# Designing a nanobody against Lectin A

The binder covers a patch of β-strands and adjoining loops on Lectin A from Photorhabdus laumondii subsp. laumondii. All effects on binding are estimated from modeled structures, and none has been tested by experiment.

Target sequence: MSDWSGSVPANAENGKSTGLILKQGDTISVVAHGWVKYGRDNVEWAAPDGPVPNNPQPSSIATLVAKIANKKFAIGNGVLHKTVPVDGELILLFNDVPGTFGDNSGEFQVEVIIESRYSPLK

Starting nanobody: QVQLQESGGGLVQPGGSLRLSCAASGFTFKNYDMSWVRQAPGEGREWVSDITGGDDSPFYADSVKGRFTIARDNVKNTLYLLMDSLKSDDTAVYYCARGKIPGVGPWRGDADHWGQGTQVTVSS

Backbone model:
Amino acid sequence: MSDWSGSVPANAENGKSTGLILKQGDTISVVAHGWVKYGRDNVEWAAPDGPVPNNPQPSSIATLVAKIANKKFAIGNGVLHKTVPVDGELILLFNDVPGTFGDNSGEFQVEVIIESRYSPLK
Amino acid sequence: QVQLQESGGGLVQPGGSLRLSCAASGFTFKNYDMSWVRQAPGEGREWVSDITGGDDSPFYADSVKGRFTIARDNVKNTLYLLMDSLKSDDTAVYYCARGKIPGVGPWRGDADHWGQGTQVTVSS
């Protein structure tokens, strides 16, 4: 059972709020799938890992990311057993260039599991 | 071509101070989130601090808040860790780390480029 599942629209410039409040030291896993269109051209499509076809240069633009306390972390098609480095609500975002979200369409389907909550026993 | 070189470690008494430096080259330094991570003998790597690319916002592990300050000089392509009020628990090799992709930081322990480390020893 996921702790959250839902869709992340490509045109949501502020991302999708999950309502999951994370603490530094929590462990999470995320999986995602789907297609979005990030421009007007019929060849401007992205998977959660990024544009298709891929640019060989590394880039976070047009990928699915986590945003926690206004800091971004890579998700793509998924991440497993990642330790949360800062406190905050988990926001899921299609990481496009600011001001370019208006022509985007489609959404990713995303599931989030909180594997453990940090407990300070020291 | 990515290179990270730490310096400034050494032996210090409890309560003392050190400044660590990390010289960076081979990438657009200002665009990447940068981290300090440490490893004590017989232990796993422990995240210490991040500083974001672009807006230079710092984040700290609870164990170092109020004692350590992360900073960066985007002109000299240098990352710093200013360590005050050092304790024996701070003894470790300190590594400078960079995330894999500009504009996103590494999840804790997930960086793709690391320096060779600099030893900090706090004698009790």

Numbering is sequential along each chain. Each mutant is built from, and compared with, the best design so far, called the working design.

## The CDR3 loop

What happens with P to I at position 102 and G to L at position 105? The starting nanobody has no reliable placement on the target, so the old contacts are unknown. Predicted affinity barely moves, and the edits are dropped. The placement remains uncertain.

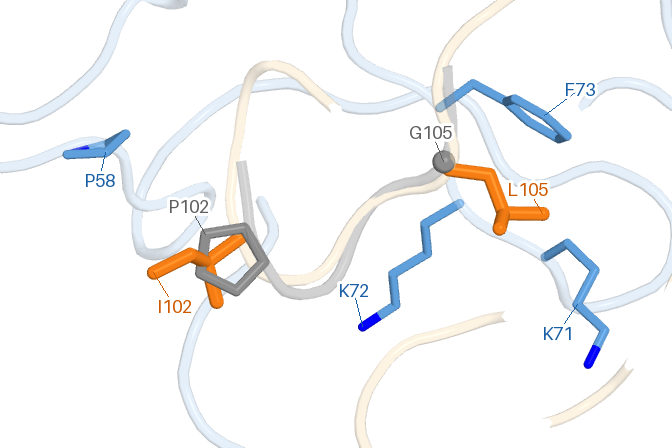
Binder edits P to I at 102 and G to L at 105 (old side chains gray, new orange), with target P58, K71, K72 and F73 in blue. In every panel, a dashed line is a polar contact in that particular model; the description keeps to bonds found in a majority of the models.

What about I to N at position 101 with W to V at position 107, again with unknown contacts? Predicted affinity decreases, so the starting design stays. Losing hydrophobic surface may be the cost, but no dependable pose supports an explanation.

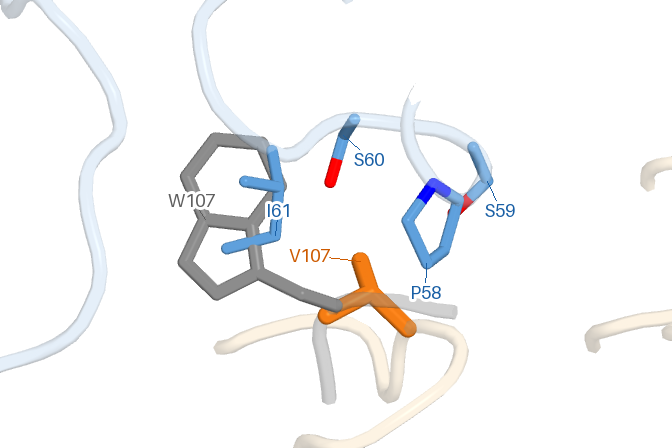
W to V at 107, with the old binder overlaid on the new pose, and target P58, S59, S60 and I61.

How does R to G at position 108 fare, where the arginine has no assignable contacts? Predicted affinity increases, and this mutant becomes the working design. A credible pose appears, with a backbone-to-backbone hydrogen bond from binder G108 to target T83. Arginine's long, charged side chain may have hindered that approach.

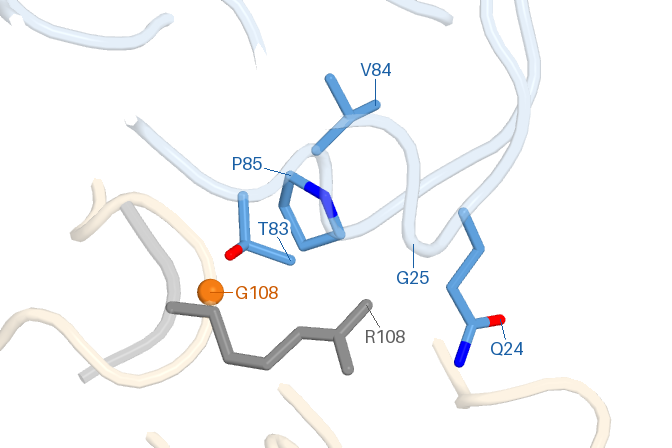
R to G at 108, with target Q24, T83, V84 and P85.

What follows from G to A at position 105, whose backbone hydrogen-bonds to that of target K72? The edit increases predicted affinity and is kept. The bond survives, and the added methyl group rests against target F73, probably supplying useful hydrophobic contact.

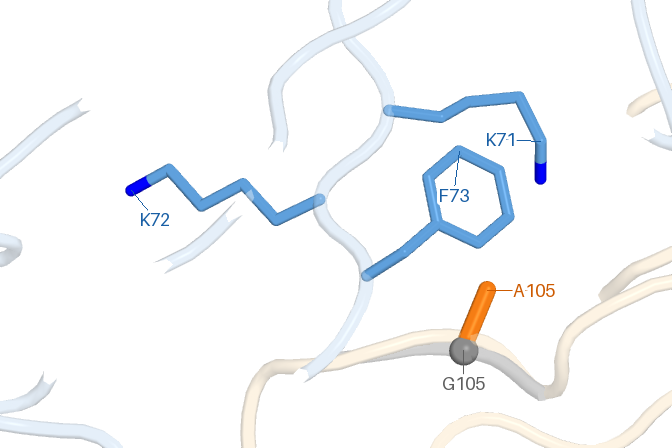
G to A at 105, with target K71, K72 and F73.

What does G to L at position 103 do, where glycine grazes target S60 and K72? Predicted affinity decreases sharply, and the edit is discarded. The binder loses its reliable placement, suggesting that the loop needs glycine's small size or backbone freedom.

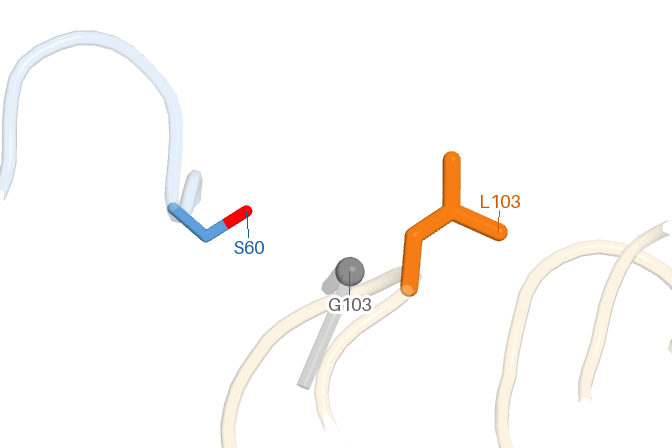
G to L at 103, with target S60.

How do G to A at position 99, P to D at position 106 and G to Y at position 108 act together? Binder G99 has no lasting contact, P106 brushes target F73 and P85, and binder G108 bonds to the target T83 backbone. Predicted affinity increases, and all three edits carry forward.

Binder Y108 keeps that bond and lies against target T83 and P85, while binder A99 stays clear and D106 only skims target F73. Binder V104 gains target S60, though binder W47 and P102 lose some packing. The tyrosine ring plausibly helps, but no edit is isolated.

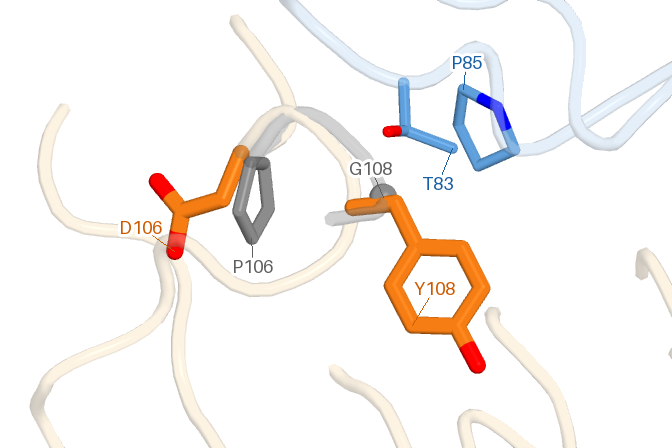
G to Y at 108 and P to D at 106, with target T83 and P85.

## Around target K71 and F73

What comes of F to D at position 59, A to D at position 105 and D to W at position 106? Binder F59 sits against target A69, K71 and V86. Binder A105 bonds to target K72 and contacts F73, which binder D106 brushes. A large decrease in predicted affinity leaves the working design unchanged. No trustworthy pose remains. Placing charges at nonpolar contacts could be responsible, as could the bulky tryptophan.

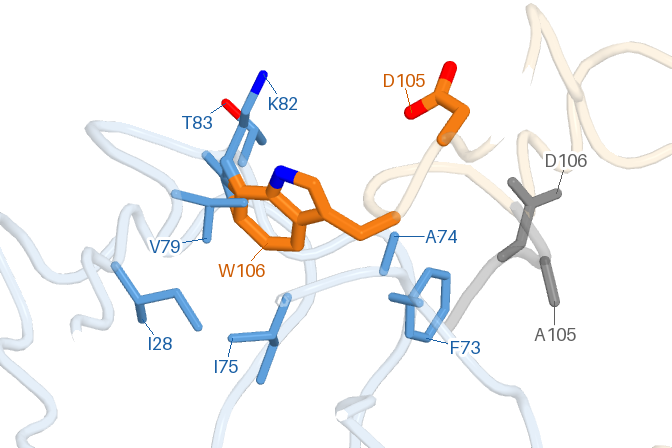
A to D at 105 and D to W at 106, with the old binder overlaid on the new pose, and target residues including I28, F73 and K82.

And D to L at position 106 alone, where aspartate lightly touches target F73? Predicted affinity decreases, so aspartate stays. Leucine only grazes target F73 and P85, while binder W47, I101 and V104 change packing partners. With so little contact, a hydrophobic side chain probably has little to gain.

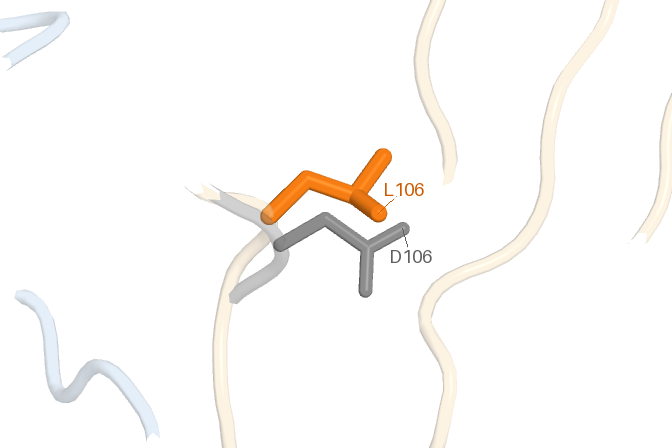
D to L at 106, with no target residue close enough to draw.

What is the effect of D to Q at position 33 in CDR1, which just reaches target K71? Predicted affinity holds about level, and the edit is not kept. Glutamine's contact is equally marginal, and packing gains and losses elsewhere may cancel.

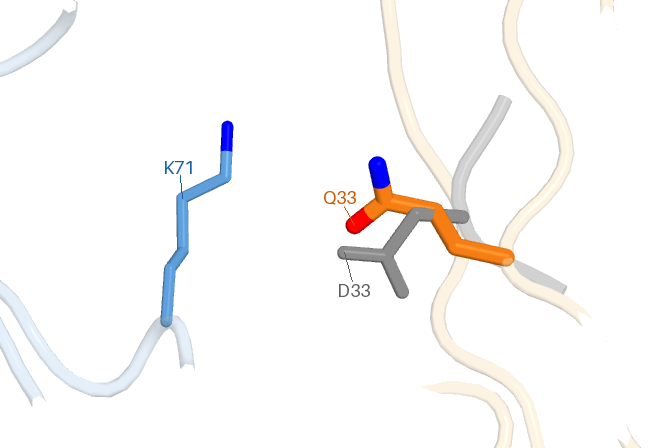
D to Q at 33, with target K71.

How about A to Y at position 105, where alanine bonds to target K72 and contacts F73? There is little change in predicted affinity, and alanine remains. Tyrosine preserves both interactions and reaches target K71, but among other shifts, binder Y108 loses its bond to target T83. The ring seems to fit without net benefit.

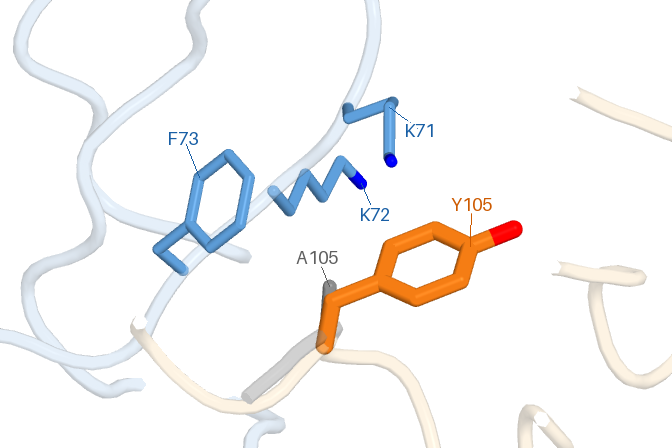
A to Y at 105, with target K71, K72 and F73.

## CDR2 and the interface rim

What results from K to S at position 30 and D to G at position 56, neither in steady contact with the target? Predicted affinity increases, and both join the working design. The new residues also lack steady contacts. Elsewhere, binder P102, A105 and D110 gain packing against target P58, K71 and K82, respectively, while binder W47 leaves target Q24. The benefit may be indirect and cannot be assigned to either edit.

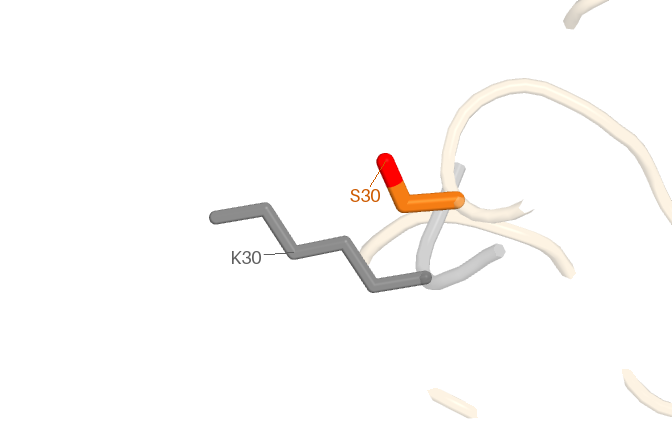
K to S at 30, with no target residue close enough to draw.

What if D to E at position 55 accompanies G to L at position 103? Binder D55 has no regular partner, and G103 skims target S60 and K72. The pair decreases predicted affinity and is dropped. Binder E55 stays clear, and L103 only brushes target K72. Among other rearrangements, binder P102 loses its hydrogen bond to target S60. Leucine is the likelier cause, given its earlier effect alone.

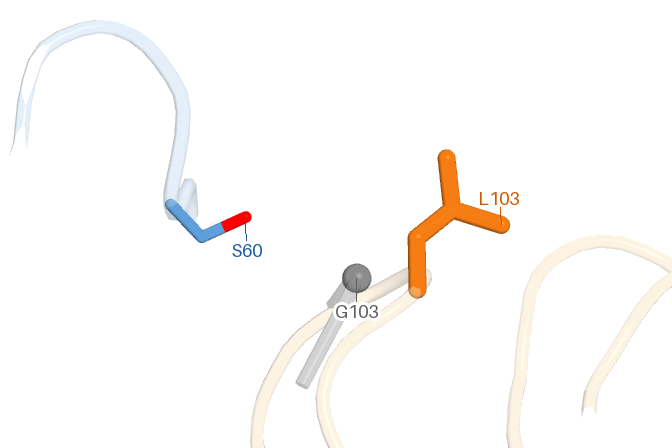
G to L at 103, with target S60.

What does S to Q at position 57 do, where serine has no persistent contact? Predicted affinity is essentially unchanged, so serine stays. Glutamine reaches target N70, apparently too lightly to matter.

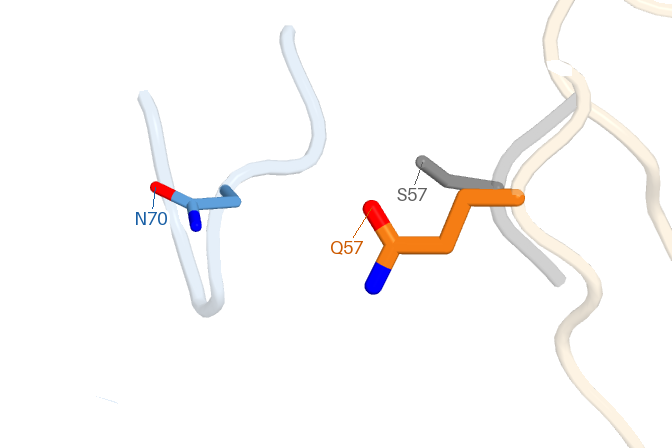
S to Q at 57, with target N70.

How does T to D at position 52 combine with D to S at position 106? Binder T52 lacks a steady contact, and D106 grazes target F73. Predicted affinity decreases greatly, and neither edit is kept.

The pose shifts. Binder D52 and D55 form salt bridges with target K71, while binder D50 loses its salt bridge and packing there and F59 slips off the lysine. Binder S106 only skims target F73 and P85. Competition for the lysine may displace a better arrangement, although losing binder D106 could also contribute.

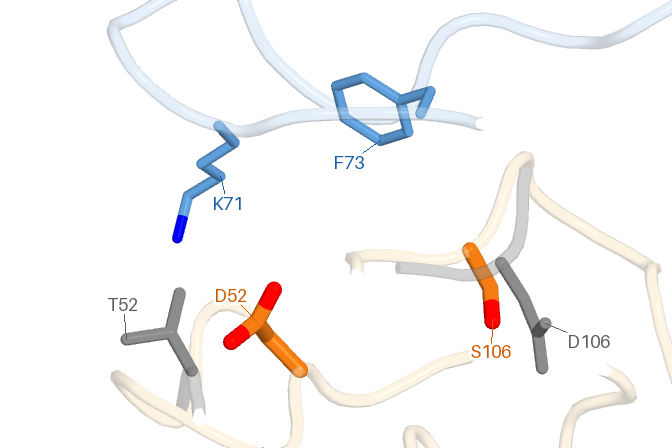
T to D at 52 and D to S at 106, with target K71 and F73.

What about T to S at position 52, replacing that same unengaged threonine? Predicted affinity increases slightly, and the edit is kept. Serine just touches target K71, and binder D33 gains a salt bridge to it, while binder P102 leaves target P58. Removing a methyl group may let the lysine settle among the binder's acidic residues.

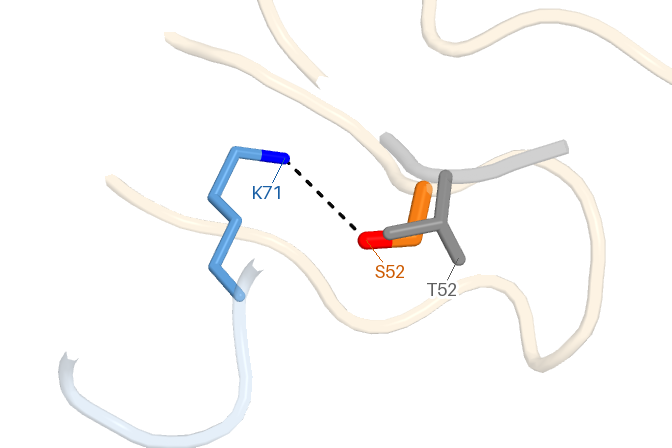
T to S at 52, with target K71.

## The whole interface

This last mutant is the best overall, with a large increase in predicted affinity over the start and a moderately confident modeled interface. It carries S30, S52, G56, A99, A105, D106 and Y108.

Final nanobody: QVQLQESGGGLVQPGGSLRLSCAASGFTFSNYDMSWVRQAPGEGREWVSDISGGDGSPFYADSVKGRFTIARDNVKNTLYLLMDSLKSDDTAVYYCARAKIPGVADWYGDADHWGQGTQVTVSS

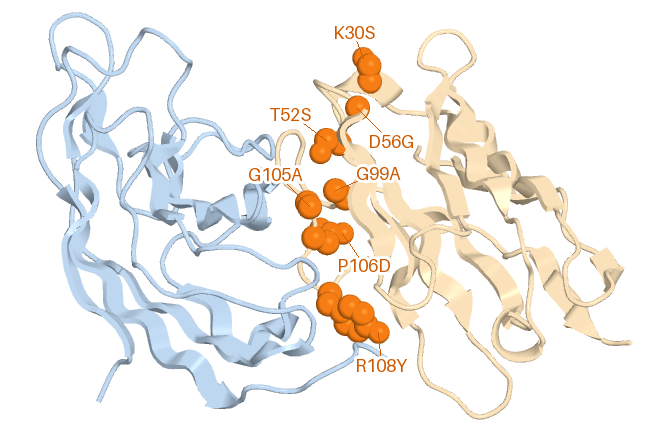
The final complex, with the target pale blue, the binder pale orange and side chains that differ from the start as orange spheres.

The predictions favor a CDR3 that combines backbone pairing with hydrophobic contact. Binder A105 and Y108 bond to the backbones of target K72 and T83, with a small nonpolar side chain sufficient at 105 and an aromatic ring fitting at 108. The large binder W107 lies against target I28, A66, I68, F73 and K82. Nonpolar binder I101 and V104 cover the area around target S60, which bonds to the binder P102 backbone.

The favored model also pairs acids with lysines: binder D33 and D50 with target K71, and binder D110 with target K82. Aromatic binder F59 covers target K71 and V86, binder W47 meets target P85, and the backbones of binder Y60 and D62 hold target Q24.

On the binder, the predictions favor glycine at 103, aspartate at 106 and, narrowly, serine at 52. They argue against arginine at 108 and leucine at 103 or 106. Less certainly, because the edits come in combination, they disfavor aspartate at 52, 59 or 105 and the loss of hydrophobic bulk at 101 and 107.